# Side-chain swaps in a minibinder against Omp10

The target is Omp10, an outer membrane lipoprotein from bacteria of the family Rhizobiaceae.

Target sequence: MKIKTSILLLATAAALSACQSSPGPRPLPTIASAPTVDGTWSDPNGLISTFSAGKFDTRTTDGSNAILASGTYVTQPNGVVEISLFSNLKKTTSRVNCRLAGTSQLNCTADSGTQFSLARRG

The binder is a minibinder of 92 residues, starting from this sequence: DYINELRNKYPLFKGSEVSLKFLAKDVFLLIVDKDGKETKLLFEADLEGDRMVGFKVLDVNSDTEDYFKKLEGDKEFIRLLRLMYEELKKPQ

Predicted complex (target, then binder):
């Protein structure tokens, strides 16, 4: 049997598989095109919803300002506002998807299929 | 009185203390308390002028949602709920 003293430096050019953690072209921080969902909105029943900095809540207008619902939202590239809504009454989370209609109306569909609209207050 | 009618006609209300609260223009909270166990119904009032002619379930804190949704078409329940609404509107 031949003794092989092959010092083969393995050309393992993958001594570290570079993790492909280079993000692609990074857009500016996600600023929704104007107009945005941010602001204060009312429904026909007089409840007030406020969207700010990725957080939202819905409050009563009976003077107590009690929180009925709260959660988070993200605006998708196609303009859909995806809301993760926690009901303080039911103690469960659900999904609501909304789209701006112009600057002053928000058209929403809950995951139940229920459709509703909000009007901008500010 | 109409509270006793409610208790006699509707099993969920039997033996309960019942209250109604304004939360917004057309949004109300109905609380049904049985020995400290509360069923809470959030509902939208269907108003013709200042008169409640119907309601729509918005949310509940229990598995009674289907029960209350069936009551949306129950004229006797709507009448009793309207009497509670009219009492709530009285100046105090």
């Amino acid at each position: 049997m031949k003794i092989k003293t092959s010092i083969l430096l393995l050309a393992t050019a993958a001594a570290l598989s570079a993790c492909q953690s280079s993000p692609g072209p990074r857009p500016l921080p996600t600023i929704a095109s104007a107009p945005t969902v941010d602001g204060t909105w009312s429904d026909p029943n007089g409840l007030i919803s406020t969207f700010s900095a990725g957080k939202f809540d819905t409050r009563t207008t009976d003077g107590s300002n009690a929180i009925l619902a709260s959660g988070t939202y993200v605006t998708q590239p196609n303009g859909v506002v995806e809301i993760s809504l926690f009901s303080n009454l039911k103690k469960t989370t659900s999904r609501v998807n909304c789209r701006l209609a112009g600057t002053s109306q928000l058209n929403c569909t809950a995951d139940s299929g229920t459709q509703f609209s909000l009007a901008r207050r500010g | 009185d109409y509270i006793n009618e409610l208790r006699n006609k509707y099993p969920l209300f039997k033996g309960s203390e019942v209250s109604l609260k304004f939360l917004a223009k057309d949004v109300f909270l109905l609380i049904v308390d049985k020995d400290g166990k509360e069923t809470k119904l959030l509902f939208e009032a269907d108003l013709e002028g200042d008169r409640m002619v119907g309601f729509k379930v918005l949310d509940v804190n229990s598995d009674t949602e289907d029960y209350f949704k069936k009551l949306e078409g129950d004229k006797e329940f709507i009448r009793l709920l309207r009497l509670m609404y009219e009492e709530l509107k009285k100046p105090q």

The site on the target combines the strand residues Gly46, Leu47, Leu68 and Ser87 with the loop residues Pro44, Asn45, Thr60, Thr61, Asp62, Leu89 and Lys90. All structures and binding outcomes here are computed predictions, and none is a measurement.

Each trial makes one swap in the binder and compares the result with the baseline, the best design up to that point. At first the baseline is the starting design.

## Trial 1: Position 23

Problem: The binder's Leu23, in its first strand, rests against target Thr60 and forms backbone hydrogen bonds with target Thr61 and Asp62. Consider phenylalanine in place of Leu23. Does it raise, lower, or preserve binding?

Solution: It lowers predicted binding sharply. The variant cannot be placed on the target with confidence. A rigid aromatic ring probably needs more room than leucine, and may push apart backbones that must lie close to pair.

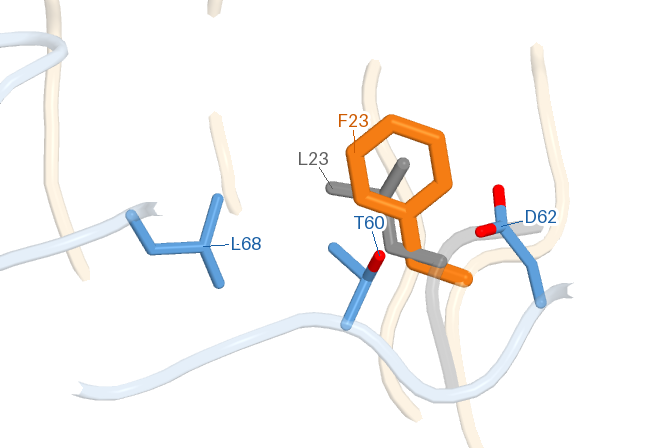
Phenylalanine (orange) in place of Leu23 (gray), with target Thr60, Asp62 and Leu68 in blue. Only one of the repeated predictions is pictured each time, with dashes for its possible hydrogen bonds; the discussion ignores those that don't recur across predictions.

## Trial 2: Position 24

Problem: Next along the binder's strand, Ala24 lies against target Gly46 and Leu47. Should tyrosine in place of Ala24 be avoided?

Solution: Yes, predicted binding drops steeply, and no reliable bound arrangement emerges. Glycine has no side chain, so alanine's methyl group sits close to the target's backbone, where a tyrosine ring is unlikely to fit.

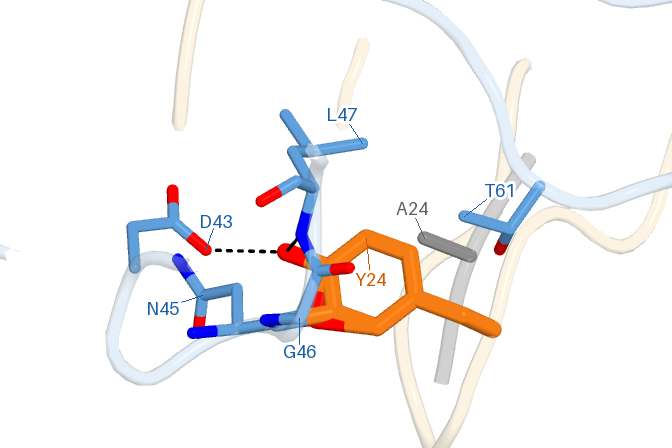
Tyrosine in place of Ala24, with target Asp43, Asn45, Gly46, Leu47 and Thr61.

## Trial 3: Position 60

Problem: Val60, in the binder's fourth strand, only grazes target Leu89 and Lys90. Does arginine in place of Val60 enhance binding?

Solution: No, it greatly reduces predicted binding. The docking becomes uncertain, and valine's slight contacts do not explain so large a loss. Arginine may be repelled by target Lys90, or the strand may miss the support of a β-branched residue.

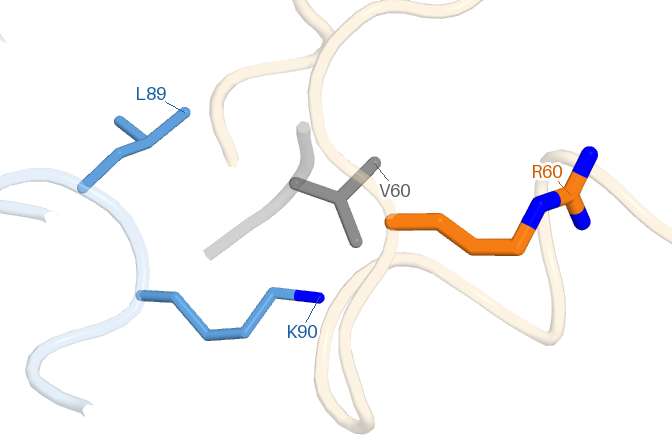
Arginine in place of Val60, overlaid on the baseline's pose, with target Leu89 and Lys90.

## Trial 4: Position 59

Problem: In the same binder strand, Asp59 hydrogen-bonds to target Ser87, leans on target Leu89 and Lys90, and forms a salt bridge with that lysine. Give a verdict on glutamine in place of Asp59: tighter, looser, or the same?

Solution: Far looser, by prediction, with no dependable picture of the complex. Glutamine can still form hydrogen bonds, but it is neutral and one carbon longer. It probably gives up both the charge attraction and the geometry that suits target Ser87.

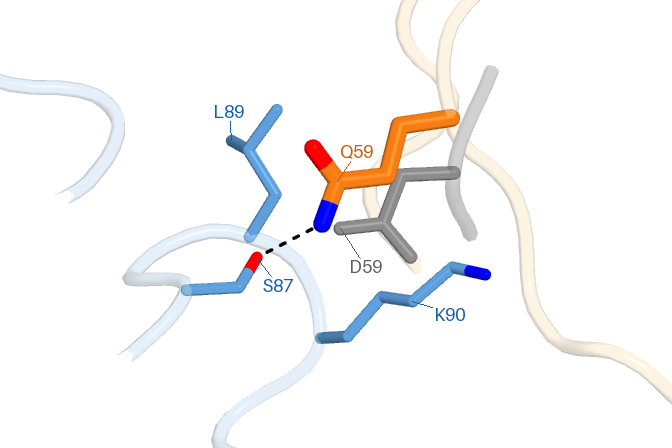
Glutamine in place of Asp59, with target Ser87, Leu89 and Lys90.

## Trial 5: Position 24

Problem: The methyl group of binder Ala24 meets target Gly46 and Leu47. Does threonine in place of Ala24 strengthen the binder's hold?

Solution: No, modelled binding gets weaker, and the binder's position is left in doubt. Threonine adds only a methyl and a hydroxyl, but it branches right beside the backbone, which seems to be too much for this space.

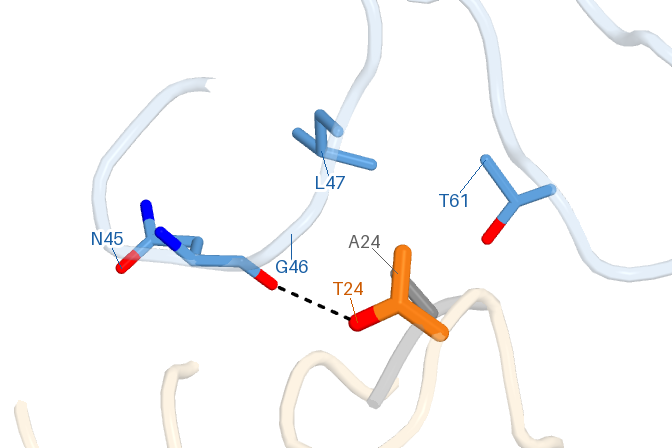
Threonine in place of Ala24, with target Asn45, Gly46, Leu47 and Thr61.

## Trial 6: Position 61

Problem: Asn61, in a binder loop, touches target Leu89. Does leucine in place of Asn61 make this a weaker binder?

Solution: Yes, it is predicted to be much weaker, and it finds no convincing seat on the target. Pairing two leucines sounds attractive, but asparagine readily adopts turn conformations that most residues find costly. The loop may depend on that, or on its small polar side chain.

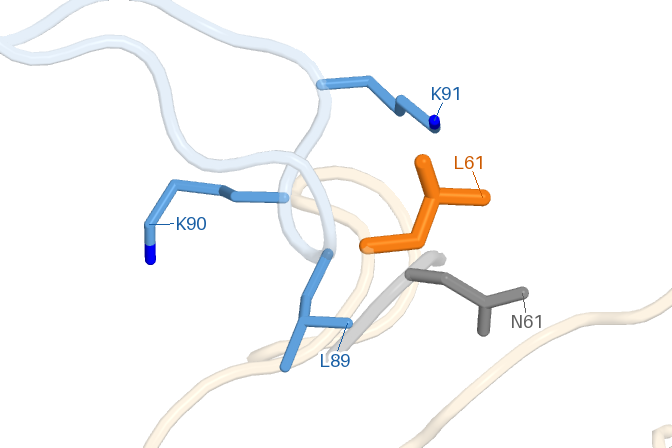
Leucine in place of Asn61, with target Leu89, Lys90 and Lys91.

## Trial 7: Position 24

Problem: Binder Ala24 touches both Gly46 and the hydrophobic Leu47 on the target. Consider leucine in place of Ala24. Does binding rise, fall, or hold?

Solution: Computed binding falls a long way, and no trustworthy contacts can be read. With aromatic, polar and aliphatic replacements all losing, size is the likely common cause.

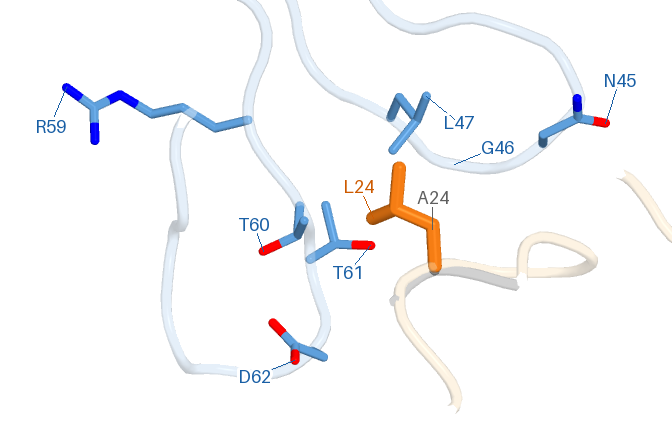
Leucine in place of Ala24, overlaid on the baseline's pose, with target Asn45 to Leu47 and Arg59 to Asp62.

## Trial 8: Position 70

Problem: Lys70, in the binder's second helix, makes no lasting contact with the target. Should glutamate in place of Lys70 be avoided?

Solution: Not necessarily; the swap is predicted to be neutral, and the baseline keeps its lysine. Glutamate does not engage the target either, so the position is probably too remote for a charge reversal to matter.

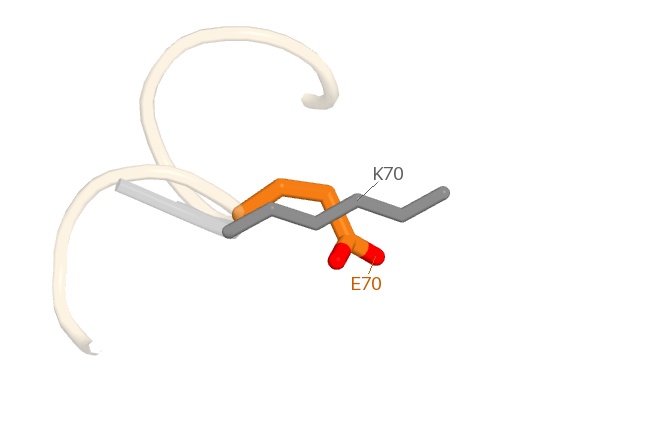
Glutamate in place of Lys70, with no target residue near enough to draw.

## Trial 9: Position 40

Problem: Lys40, in the binder's third strand, lies against target Leu89. Does leucine in place of Lys40 enhance binding?

Solution: No, it reduces predicted binding, and the arrangement of the complex becomes unclear. Lysine offers a long, flexible hydrocarbon stem with a tip that is comfortable in water. A shorter, branched side chain may be unable to imitate that combination.

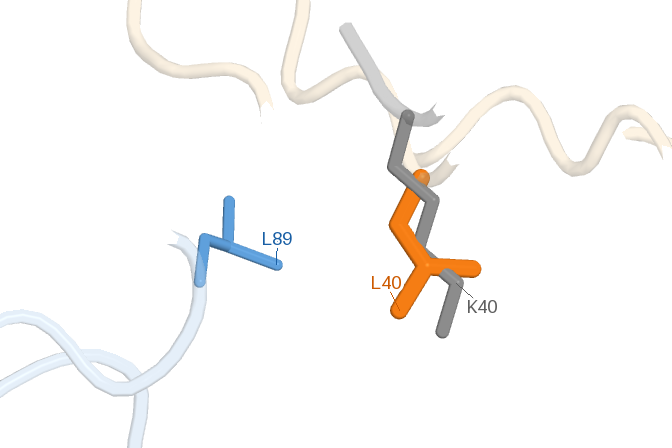
Leucine in place of Lys40, with target Leu89.

## Trial 10: Position 65

Problem: Glu65, in the binder's second helix, forms a salt bridge with target Lys90. What is the verdict on phenylalanine in place of Glu65: tighter, looser, or the same?

Solution: About the same, as computed, so the baseline stands. Phenylalanine loses the bridge and makes no steady contact of its own. The bridge apparently adds little, as often happens when water competes for both charges.

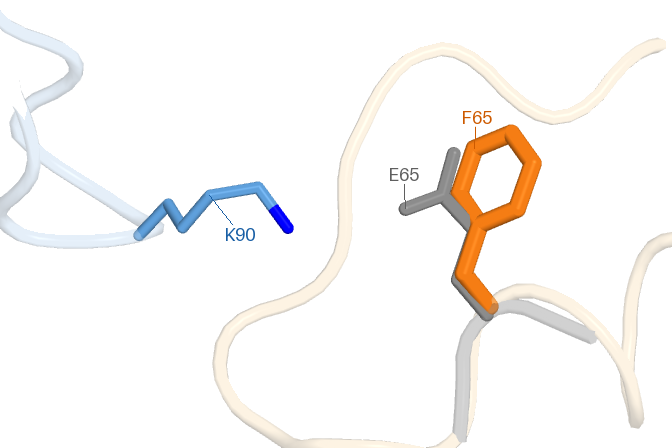
Phenylalanine in place of Glu65, with target Lys90.

## Trial 11: Position 26

Problem: Asp26, in the loop between the binder's first two strands, nestles against target Asn45 and shares a backbone hydrogen bond with it. Does lysine in place of Asp26 strengthen the binder's hold?

Solution: Yes, it strengthens predicted binding, and Lys26 joins the baseline. Lysine keeps the same packing and backbone bond, so the contacts do not explain the gain. A better charge match or a more favorable loop shape is possible.

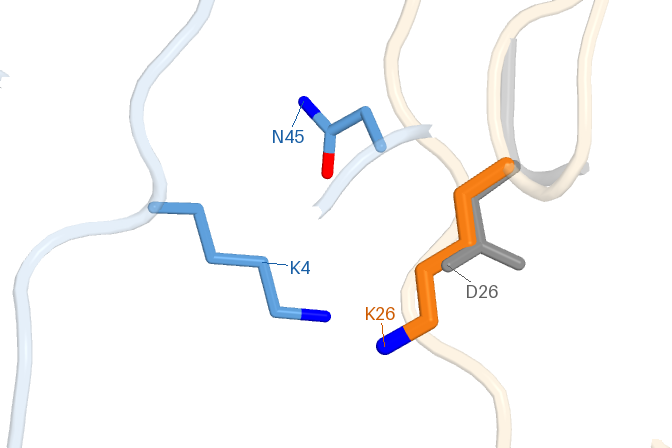
Lysine in place of Asp26, with the earlier binder overlaid on the new pose and target Lys4 and Asn45 drawn.

## Trial 12: Position 22

Problem: Phe22, in the binder's first strand, presses against target Asp62. Does arginine in place of Phe22 make this a weaker binder?

Solution: No, it is predicted to be a stronger one, and Arg22 is carried forward with Lys26. Arginine only brushes target Asp62, so no salt bridge can be claimed. Still, a positive side chain is plausibly a better neighbor for a carboxylate than a hydrophobic ring is.

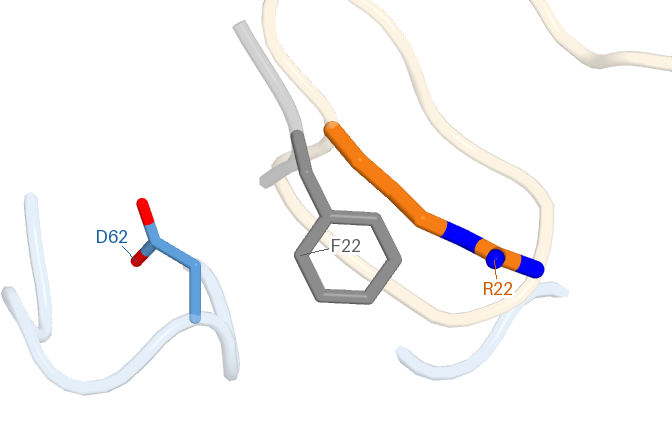
Arginine in place of Phe22, with target Asp62.

## Trial 13: Position 65

Problem: In this baseline, binder Glu65 still pairs with target Lys90. Consider lysine in place of Glu65. Does it raise, lower, or preserve binding?

Solution: It lowers modelled binding. The new lysine has no stable contact with the target. Since phenylalanine gives up the same bridge at no evident cost, the likelier trouble is a positive charge placed near target Lys90.

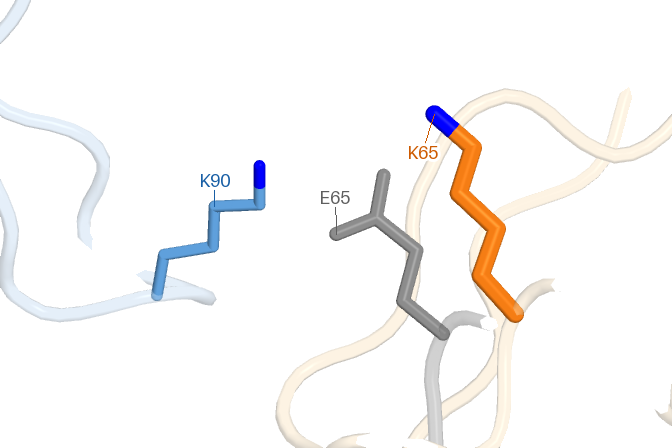
Lysine in place of Glu65, with target Lys90.

## Trial 14: Position 24

Problem: With Arg22 and Lys26 now flanking it, binder Ala24 still sits on target Gly46 and Leu47. Should threonine in place of Ala24 be avoided in this setting?

Solution: Yes, predicted binding drops far below the baseline, again without a credible docking. The neighboring swaps seem to have made no extra room for a branched side chain.

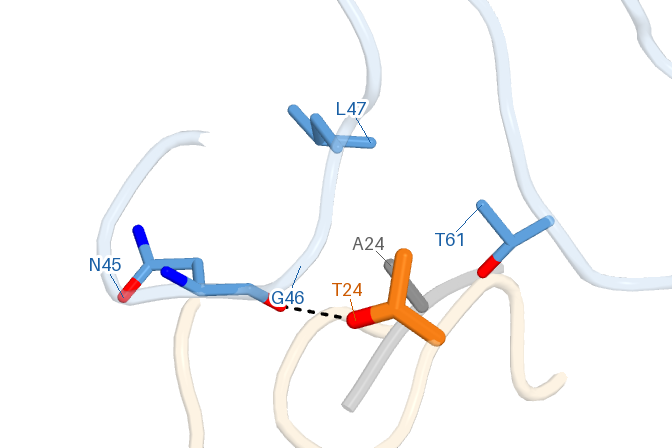
Threonine in place of Ala24, beside target Asn45, Gly46, Leu47 and Thr61.

## Trial 15: Position 65

Problem: Binder Glu65 reaches from its helix to make the salt bridge with target Lys90. Does proline in place of Glu65 enhance binding?

Solution: No, it severely reduces computed binding. Proline makes no consistent target contact, but neither does the tolerated phenylalanine. The likely difference lies in the backbone: proline lacks an amide hydrogen and restricts rotation, so it may distort the helix.

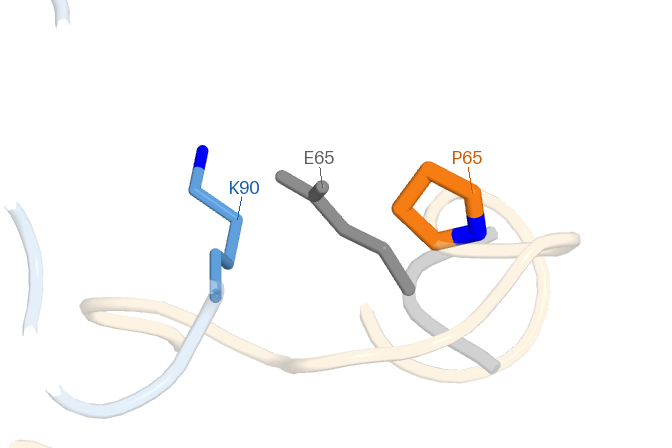
Proline in place of Glu65, with target Lys90.

## Trial 16: Position 40

Problem: Binder Lys40 continues to rest on target Leu89. Give a verdict on valine in place of Lys40: tighter, looser, or the same?

Solution: Much looser, in the prediction. Valine still touches target Leu89, so keeping that contact is not enough. Taken with leucine's result, this suggests that lysine's reach, flexibility or charge matters, though the trials do not separate them.

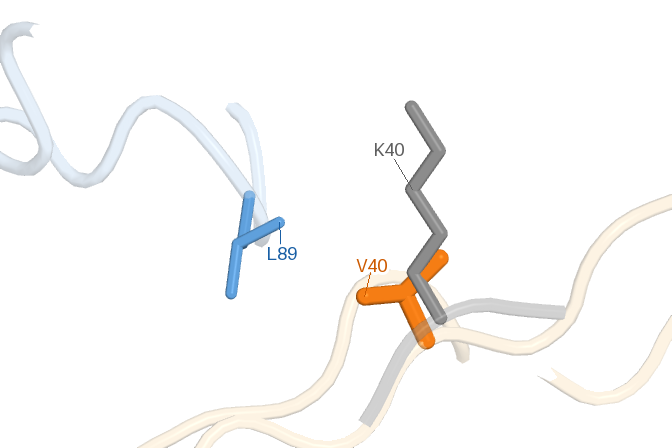
Valine in place of Lys40, with target Leu89.

## Trial 17: Position 44

Problem: Glu44, in the binder's third strand, lies against target Asn45 and hydrogen-bonds to it. Does arginine in place of Glu44 strengthen the binder's hold?

Solution: Yes, predicted binding strengthens, and Arg44 joins Arg22 and Lys26 in the baseline. Arginine keeps the packing but loses the hydrogen bond, and binder Lys25 also loses its backbone bond to target Asn45. The contacts therefore do not account for the gain. As at position 26, trading a negative charge for a positive one may suit this region.

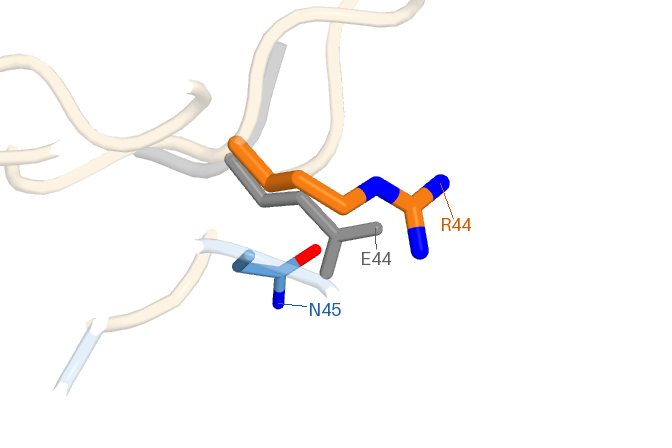
Arginine in place of Glu44, with target Asn45.

## Trial 18: Position 61

Problem: From its loop, binder Asn61 contacts target Leu89. Does tryptophan in place of Asn61 make this a weaker binder?

Solution: Yes, far weaker by prediction, even though tryptophan spreads across target Leu89, Lys90 and Lys91. Wider contact need not be better contact. As with leucine, a larger hydrophobic residue may upset a loop shape that asparagine supports.

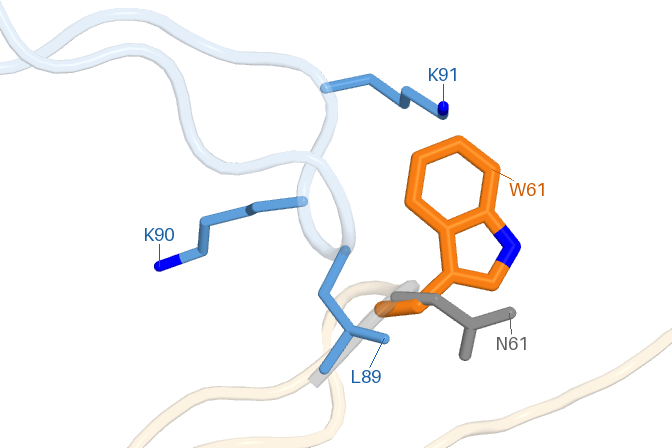
Tryptophan in place of Asn61, with target Leu89, Lys90 and Lys91.

## Trial 19: Position 84

Problem: Met84, in the binder's third helix, has no sustained contact with the target. Consider lysine in place of Met84. Does it raise, lower, or preserve binding?

Solution: It roughly preserves predicted binding, and the swap is not kept. Lysine also stays clear of the target. The backbone bond between binder Lys25 and target Asn45 returns without evident benefit, which suggests that it contributes little.

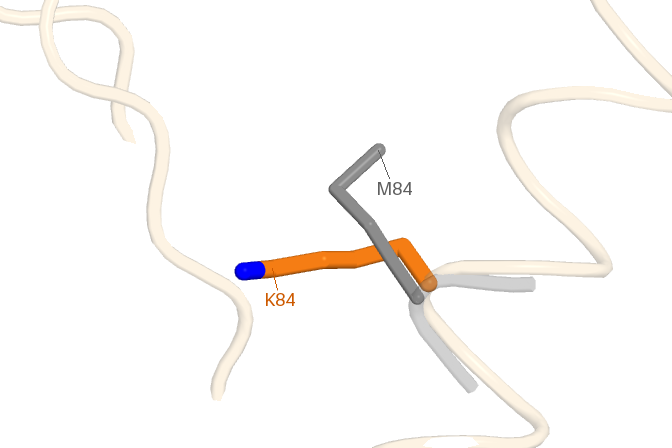
Lysine in place of Met84, with no target residue near enough to draw.

## The best design and what the target wants

The best design overall is that of trial 17, with arginine in place of Phe22, lysine in place of Asp26 and arginine in place of Glu44. It is predicted to bind far better than the starting design, and its interface is modelled with confidence.

Final sequence: DYINELRNKYPLFKGSEVSLKRLAKKVFLLIVDKDGKETKLLFRADLEGDRMVGFKVLDVNSDTEDYFKKLEGDKEFIRLLRLMYEELKKPQ

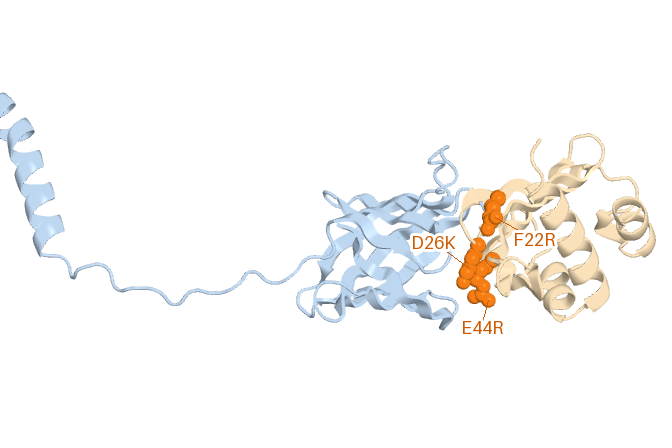
The final complex, with the target pale blue, the binder pale orange and the side chains that differ from the start as orange spheres.

What, then, does Omp10 want from a binder? The predictions favor a close approach of the two backbones. Binder Leu23 pairs with target Thr61 and Asp62, and binder Lys26 with target Asn45. Between them, binder Ala24 sits on target Gly46, while binder Val27 covers target Asn45 and Leu47. Leucine is preferred to phenylalanine at position 23, and alanine to every larger residue tried at 24.

Around target Ser87, Leu89 and Lys90, the predictions favor a short acidic side chain at binder position 59, valine over arginine at 60, a small polar asparagine at 61 and a long lysine at 40. Binder position 65 can do without its salt bridge, accepting phenylalanine as well as glutamate.

The preference for charge appears to be local. The predictions favor positive side chains at binder positions 22, 26 and 44, near target Asp62 and Asn45, and are indifferent to the charge swaps at 70 and 84. They argue against positive residues at binder positions 60 and 65 near target Lys90, proline at 65, hydrophobic replacements at 40 and 61, and added bulk where the backbones meet.